# Side-chain replacements in a nanobody against a Chloroflexota DUF1801 protein

The nanobody covered a mostly helical surface of a DUF1801 domain-containing protein from a Chloroflexota bacterium, where nonpolar side chains lay among acidic ones. Every structure and binding outcome described here was computed rather than measured.

Target sequence: MSDPVGEAVGDLAVELAEAIEGVASSLDPRPSRGSSDGATVWSIGGSPIASLFAASASFRVGPEIGAAARNTPDAAASPLGRDWVAFSPPRLDGHALDRLVAWFGAAYRRAR

Starting nanobody: EVQLVESGGGLVQAGGSLRLSCVASGITKPPVYMAWYRQPPGNERDWVATILDRLKVYADSVKGRFTVSRDNAKNTLYLQMNSLEPEDTATYYCWDQLLEIWGQGTLVTVSS

A model of the two together, with the target as the first chain:
Amino acid sequence: MSDPVGEAVGDLAVELAEAIEGVASSLDPRPSRGSSDGATVWSIGGSPIASLFAASASFRVGPEIGAAARNTPDAAASPLGRDWVAFSPPRLDGHALDRLVAWFGAAYRRAR
Amino acid sequence: EVQLVESGGGLVQAGGSLRLSCVASGITKPPVYMAWYRQPPGNERDWVATILDRLKVYADSVKGRFTVSRDNAKNTLYLQMNSLEPEDTATYYCWDQLLEIWGQGTLVTVSS
Repeated sequence: MSDPVGEAVGDLAVELAEAIEGVASSLDPRPSRGSSDGATVWSIGGSPIASLFAASASFRVGPEIGAAARNTPDAAASPLGRDWVAFSPPRLDGHALDRLVAWFGAAYRRAR
Repeated sequence: EVQLVESGGGLVQAGGSLRLSCVASGITKPPVYMAWYRQPPGNERDWVATILDRLKVYADSVKGRFTVSRDNAKNTLYLQMNSLEPEDTATYYCWDQLLEIWGQGTLVTVSS
């Protein structure tokens, strides 16, 4: 895994936040956005469904989807628990965006 | 009933510019997650650029030369293509990633 440190990592974190918020803005009810312990958190009815810390996004997709998702490139177990998947792509391209949108959607549907 | 219609393709000399348009009709919500793809003659469809709300990402082969943008008042997605090369010759397709619909395509031919 190549890690172009510094500004590239910061730019990616901003892009990830913009992607998640872009999807959130298209949903009704719209997930609320807040902060917790240095992470940006999206929630439905007070229940967190996505969390972004640095350039690692986690989605609360449930243990079944979470287990399957960990076989996907750049996906891993999340420190938030076994019903979350962590996603840390080295850059956002079309494939990475598609995965991010799909997992956020799954987390959203699970919470609603 | 939702349709995407591309236009603006044509014949252009290397180094030239073209602006493609993709007009969305029959939509009930503003399209927030759209992309441009291209299919070179005899090849598979390749990703070119994506816009997700305000976020814009590009394939490495077009970065710095192509710009994606959107006019929400006109429900139109644009692809500004500068410094065109013969390798950019392809049929260009507009794609709505959430609705999973394609336009019919517009042909761009770049002569050397």

Residues were numbered sequentially along each chain, without an antibody numbering scheme. Replacements always refer to the binder. Each design was built on and compared with the baseline, the best design up to that point, beginning with the starting nanobody.

## Leu52→Tyr + Leu55→Arg

Leu52→Tyr + Leu55→Arg made the modelled interaction much weaker. In CDR2, Leu52 had rested on target Ala19, Gly22, Val23 and Leu97, and Leu55 on target Glu15 and Ala19. The design had no reliable binding pose. Added bulk or charge may have disturbed this largely nonpolar patch.

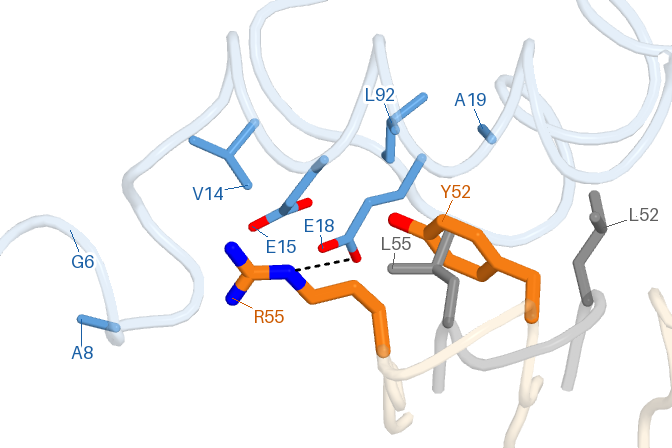
Leu52→Tyr + Leu55→Arg near target Glu15, Glu18 and Ala19, with old side chains gray, new ones orange and target residues blue. Throughout, dashed lines are the polar contacts of just the one model drawn; some don't hold up in repeat predictions, and the text doesn't count them.

## Asp53→Asn

Asp53→Asn was expected to hurt binding. Asp53, in CDR2, had lain against target Gly22, and the neutral amide left the placement uncertain. That contact did not explain the loss.

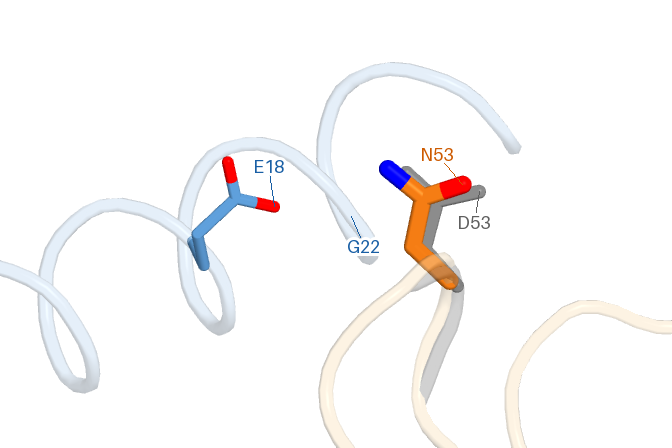
Asp53→Asn beside target Glu18 and Gly22.

## Tyr33→Phe + Leu52→Met

With Tyr33→Phe + Leu52→Met, the modelled interaction weakened sharply. Tyr33, in CDR1, had covered target Leu97 and Val101, near the patch under Leu52. Both replacements were hydrophobic, yet no dependable pose emerged. The missing hydroxyl and the more flexible methionine could not be judged separately.

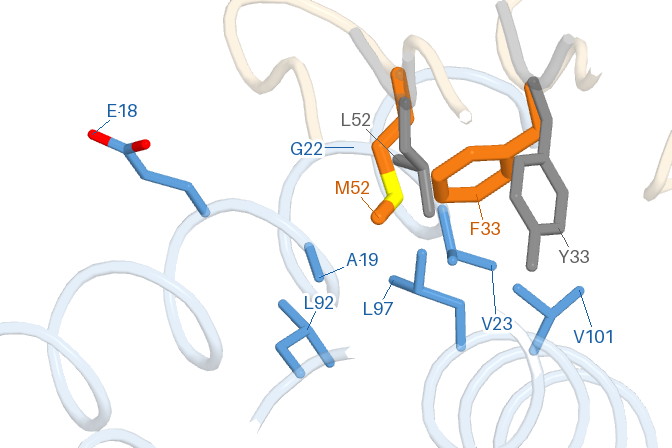
Tyr33→Phe + Leu52→Met near target Ala19, Val23, Leu97 and Val101.

## Leu55→Ile

Leu55→Ile was expected to hurt considerably. Leucine had contacted target Glu15 and Ala19, whereas its isomer gave no trustworthy pose. Branching next to the backbone may have suited this loop position poorly.

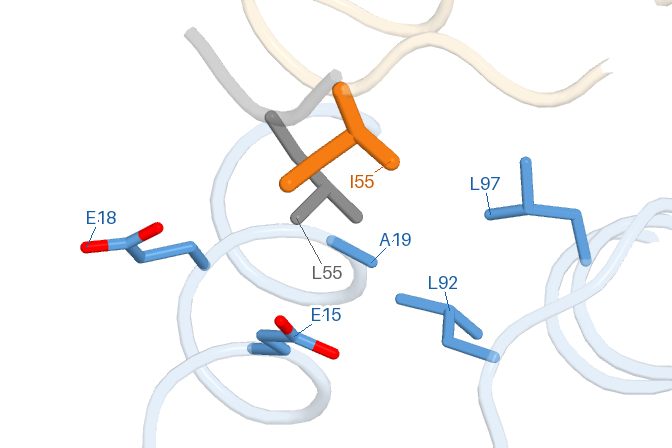
Leu55→Ile near target Glu15, Ala19 and Leu92.

## Leu52→Ile + Asp53→Gly

Leu52→Ile + Asp53→Gly left the modelled interaction essentially unchanged. Ile52 kept target Ala19, Gly22 and Leu97 but lost Val23, while Gly53 only grazed target Gly22. The Asp53 side chain thus seemed dispensable in this pairing, which was not carried forward.

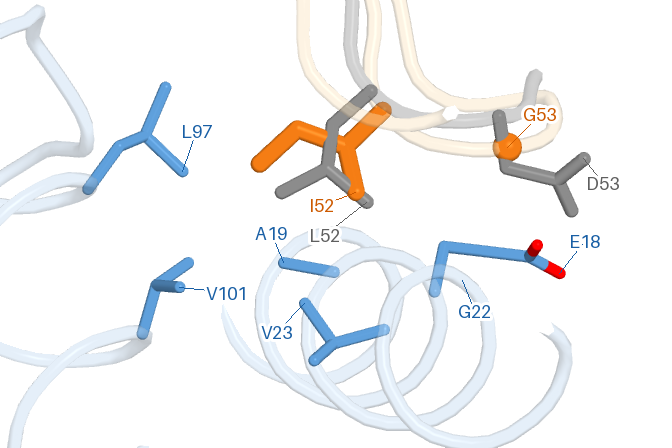
Leu52→Ile + Asp53→Gly near target Ala19, Gly22, Val23 and Leu97.

## Gln97→Arg

Gln97→Arg made the modelled interaction much stronger. In CDR3, glutamine's hydrogen bond to target Asp98 became a salt bridge, so charge complementarity was the likely benefit. Elsewhere, binder Lys29 gained a hydrogen bond to the backbone of target Ser26, binder Leu55 reached target Leu97, and binder Val57 reached target Leu92. This design became the baseline.

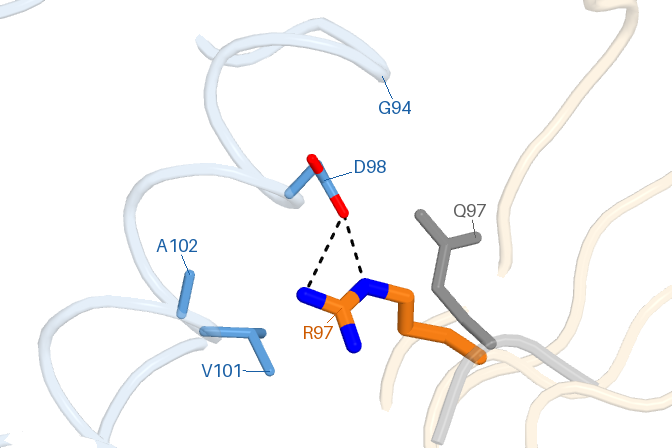
Gln97→Arg near target Asp98, Val101 and Ala102.

## Leu55→Ile + Val57→Thr

A large predicted loss followed Leu55→Ile + Val57→Thr. Leu55 had touched target Glu15, Ala19 and Leu97, and Val57, also in CDR2, had touched target Leu92, Asp93 and Leu97. The binder could no longer be placed reliably. Ile55 had already been unfavorable alone, so the cost of threonine's hydroxyl remained unknown.

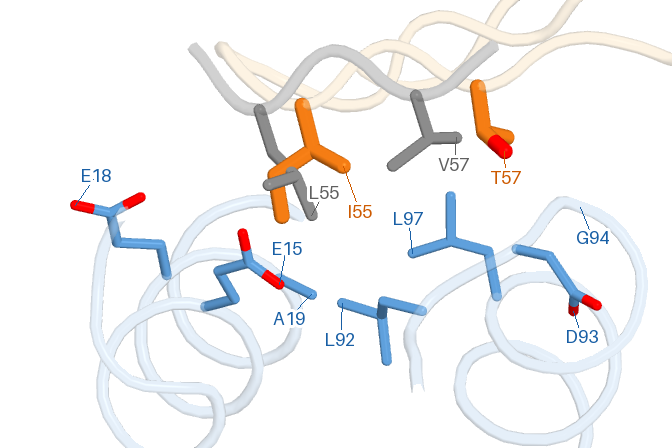
Leu55→Ile + Val57→Thr near target Ala19, Leu92, Asp93 and Leu97.

## Leu55→Arg

Leu55→Arg greatly weakened the modelled interaction. Although target Glu15 offered an opposite charge, no credible pose resulted. Leucine's nonpolar contact with target Ala19 and Leu97 was probably worth more than a possible salt bridge.

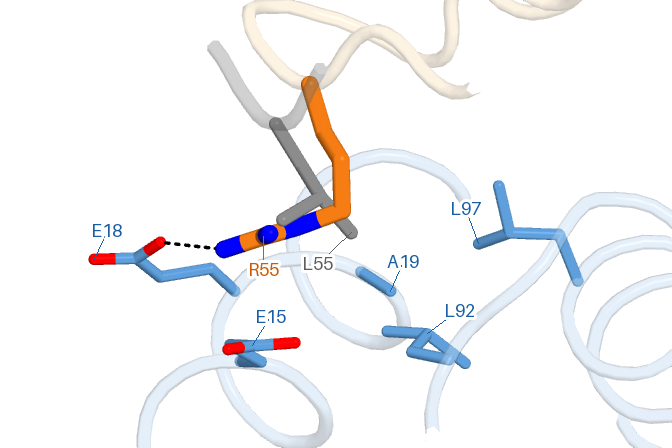
Leu55→Arg near target Glu15, Glu18, Ala19 and Leu97.

## Tyr33→Phe + Leu55→Tyr

Tyr33→Phe + Leu55→Tyr was expected to hurt substantially. In the baseline, Tyr33 both covered target Leu97 and Val101 and hydrogen-bonded to the backbone of target Asp98. The pair removed its hydroxyl and put a polar-tipped ring where Leu55 had met target Ala19 and Leu97. Either change could have accounted for the uncertain pose.

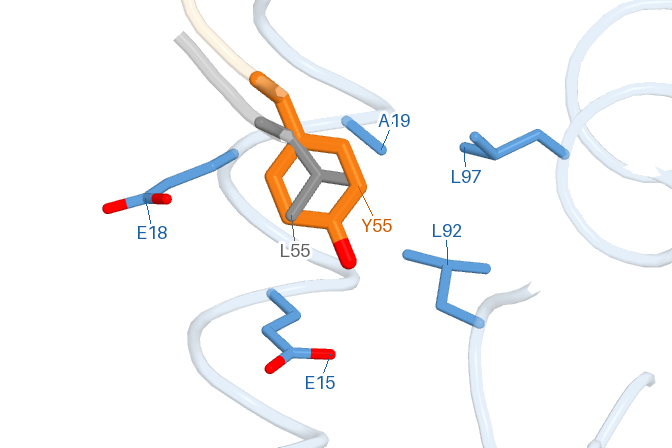
The Leu55→Tyr replacement of this pair, near target Glu15, Ala19 and Leu97.

## Leu52→Asn + Arg97→Lys

The modelled interaction became far weaker with Leu52→Asn + Arg97→Lys, and no pose was well supported. Asparagine brought a polar amide to the site on target Ala19, Gly22 and Val23. Lysine kept the positive charge but lacked the guanidinium group that had paired with target Asp98. Neither effect was isolated.

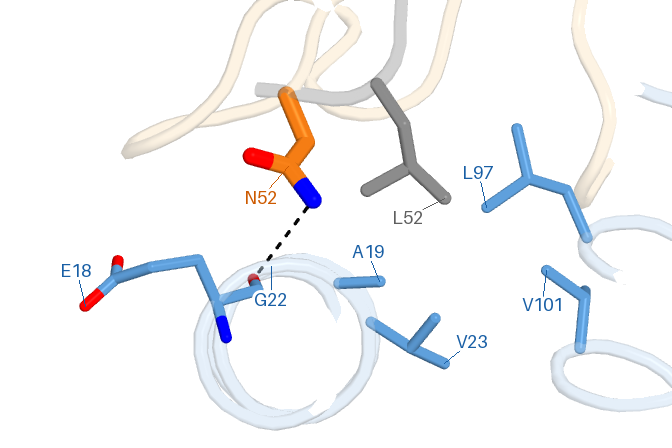
The Leu52→Asn replacement of this pair, near target Ala19, Gly22 and Val23.

## Tyr33→Ile

Tyr33→Ile was expected to hurt markedly. Isoleucine retained target Val101 but lost target Leu97 and the hydrogen bond to the Asp98 backbone. Binder Leu52, Asp53 and Val57 also lost touch with target Val23, Gly22 and Leu92, respectively. Tyrosine's reach apparently helped to seat the neighboring CDR2 loop.

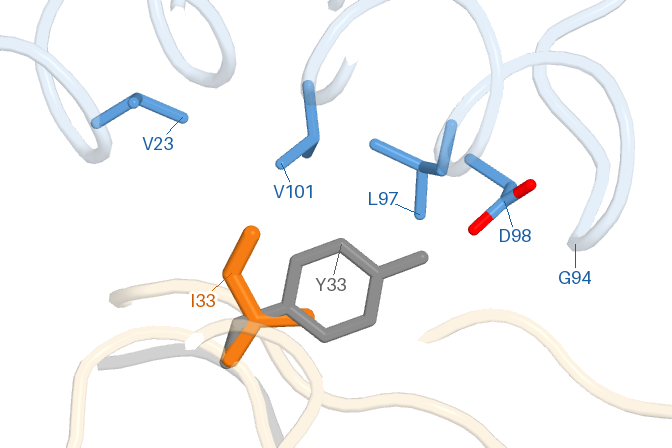
Tyr33→Ile near target Leu97, Asp98 and Val101.

## Val32→Ile + Thr50→Leu

Val32→Ile + Thr50→Leu produced a much weaker modelled interaction. In CDR1, Ile32 kept valine's contact with target Ser26, but in CDR2, Leu50 met target Gly94 instead of Leu97. Binder Leu52 gained target Leu97, while Leu55 lost it, Val57 lost target Leu92, and Tyr33 lost its hydrogen bond. The added bulk may have shifted the binder.

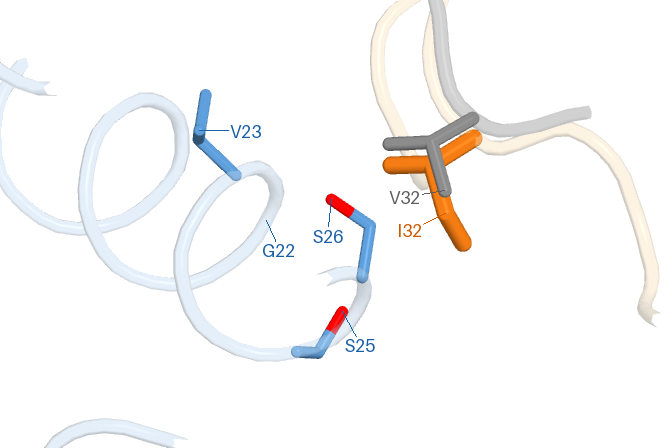
The Val32→Ile replacement of this pair, near target Gly22, Ser25 and Ser26.

## Asp53→Gly + Leu55→Phe

Asp53→Gly + Leu55→Phe was expected to help. Gly53 gave up steady contact with target Gly22. Phe55 kept target Glu15 and Ala19 and exchanged Leu97 for Glu18 and Leu92. Binder Leu52 picked up target Leu97, and binder Lys29 settled against target Ser26, moving its backbone hydrogen bond from Ser26 to Ser25. Binder Tyr33 lost its hydrogen bond, and framework Trp47 lost target Asp93.

The flat ring plausibly fitted over the nonpolar residues and the glutamates' methylene groups, and glycine may have let the loop adjust. Neither replacement was tested alone, and both entered the baseline.

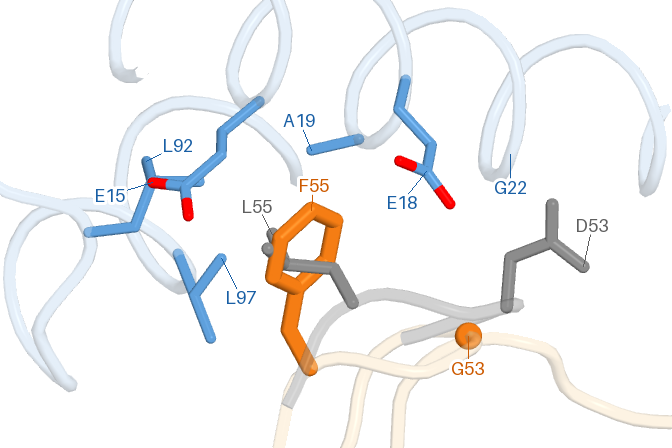
Asp53→Gly + Leu55→Phe near target Glu15, Glu18, Ala19, Gly22 and Leu92.

## Tyr33→Lys + Phe55→Gln

Tyr33→Lys + Phe55→Gln severely weakened the modelled interaction and left no reliable pose. Flexible, polar chains replaced the rings that had covered target Leu97 and Val101 (Tyr33) and target Ala19 and Leu92 (Phe55). Lost hydrophobic packing at either site was a plausible cause.

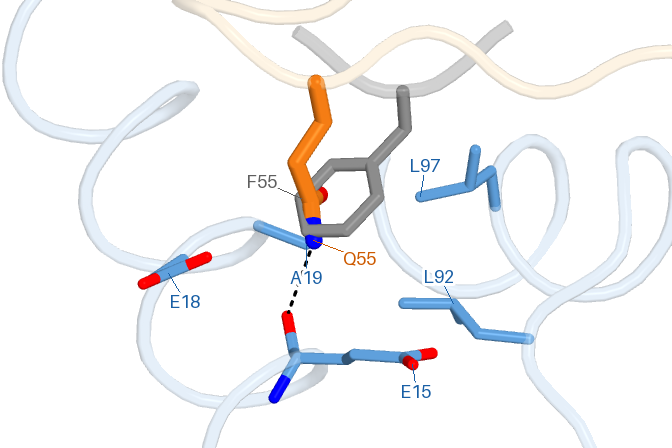
The Phe55→Gln replacement of this pair, near target Glu15, Glu18, Ala19 and Leu92.

## Thr50→Ile

Thr50→Ile was expected to hurt a great deal. Isoleucine kept target Leu97 and added Gly94, while binder Leu52 gained target Gly22 and Val23 and binder Phe55 gained target Leu97. However, binder Lys29 lost its contacts with target Ser25 and Ser26, and binder Arg54 no longer rested on target Glu18. The larger side chain may have tilted the binder, trading away contacts at the edge.

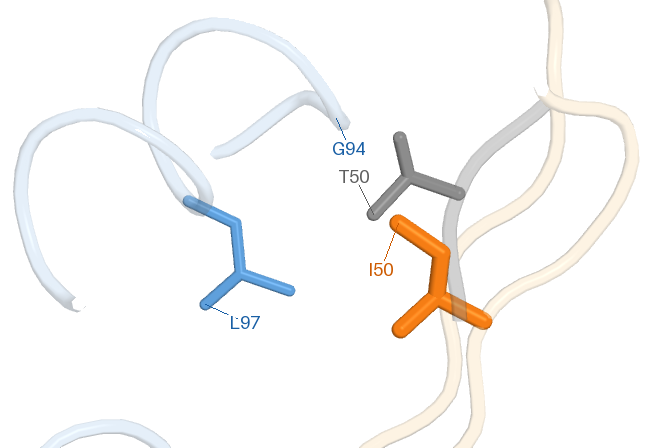
Thr50→Ile beside target Gly94 and Leu97.

## Phe55→Tyr

After Phe55→Tyr, the modelled interaction was far weaker. Phenylalanine had lain on target Glu15, Glu18, Ala19 and Leu92, and adding only a hydroxyl left no well-defined pose. That group may have lacked room or a suitably placed hydrogen-bond partner.

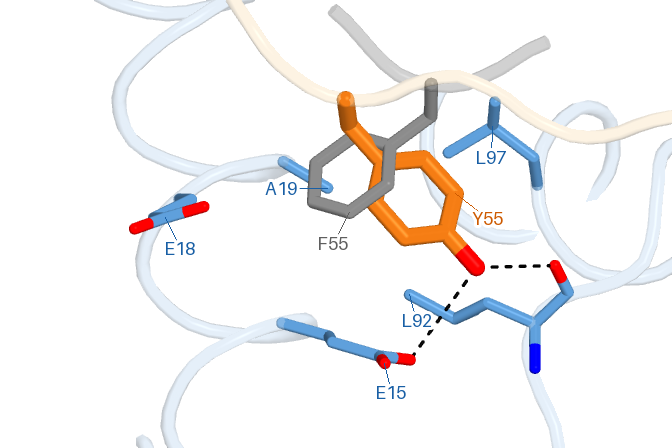
Phe55→Tyr near target Glu15, Glu18, Ala19 and Leu92.

## Val32→Thr

Val32→Thr was expected to hurt strongly. Valine had lain against target Gly22 and Ser26. Threonine kept the Ser26 packing and formed hydrogen bonds to Ser26 and the Gly22 backbone, while binder Leu52 gained target Val23. These contacts did not explain the loss, although removing water from a hydroxyl can cost more than its new bonds repay.

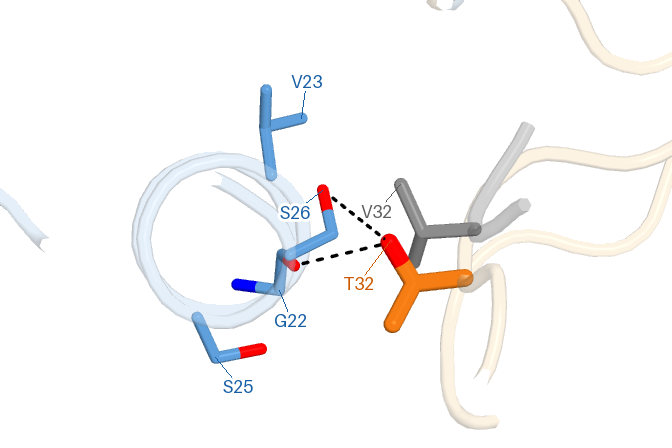
Val32→Thr near target Gly22, Ser25 and Ser26.

## The final design

The best design carried Asp53→Gly + Leu55→Phe + Gln97→Arg. Its interface was confidently predicted, and its modelled interaction was much stronger than that of the starting nanobody.

Final nanobody: EVQLVESGGGLVQAGGSLRLSCVASGITKPPVYMAWYRQPPGNERDWVATILGRFKVYADSVKGRFTVSRDNAKNTLYLQMNSLEPEDTATYYCWDRLLEIWGQGTLVTVSS

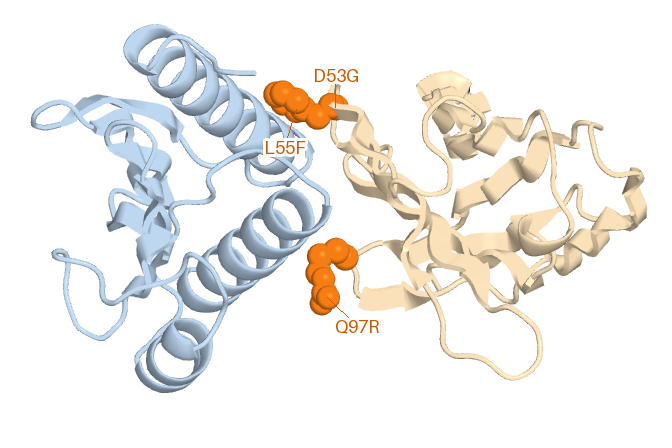
The final complex, with the target pale blue, the binder pale orange and side chains that differ from the start as orange spheres.

## What the predictions favored on this target

The predictions favored closely fitted hydrophobic packing around target Leu97 and Val101. Binder Tyr33 covered both, Thr50, Leu52 and Val57 also met target Leu97, and binder Leu98 lay on target Val23, Leu27 and Val101. Position 33 favored tyrosine, position 50 the small threonine, and position 52 leucine, with isoleucine tolerated alongside Gly53. Binder position 55 favored leucine or, together with Gly53, phenylalanine over target Ala19 and Leu92.

Polar contacts bordered this core. Arginine at binder position 97, paired with target Asp98, gave the clearest single gain despite lying near target Arg99. Binder Arg54 formed a salt bridge with target Glu18, and binder Lys29 hydrogen-bonded to the backbone of target Ser25 and Leu27, although neither was varied.

The replacements to avoid, by these predictions, were isoleucine, arginine or tyrosine at binder position 55, isoleucine at 33 or 50, asparagine at 53, and threonine in place of the nonpolar Val32. Neither added hydrophobic bulk nor added hydrogen bonds ensured a stronger modelled interaction.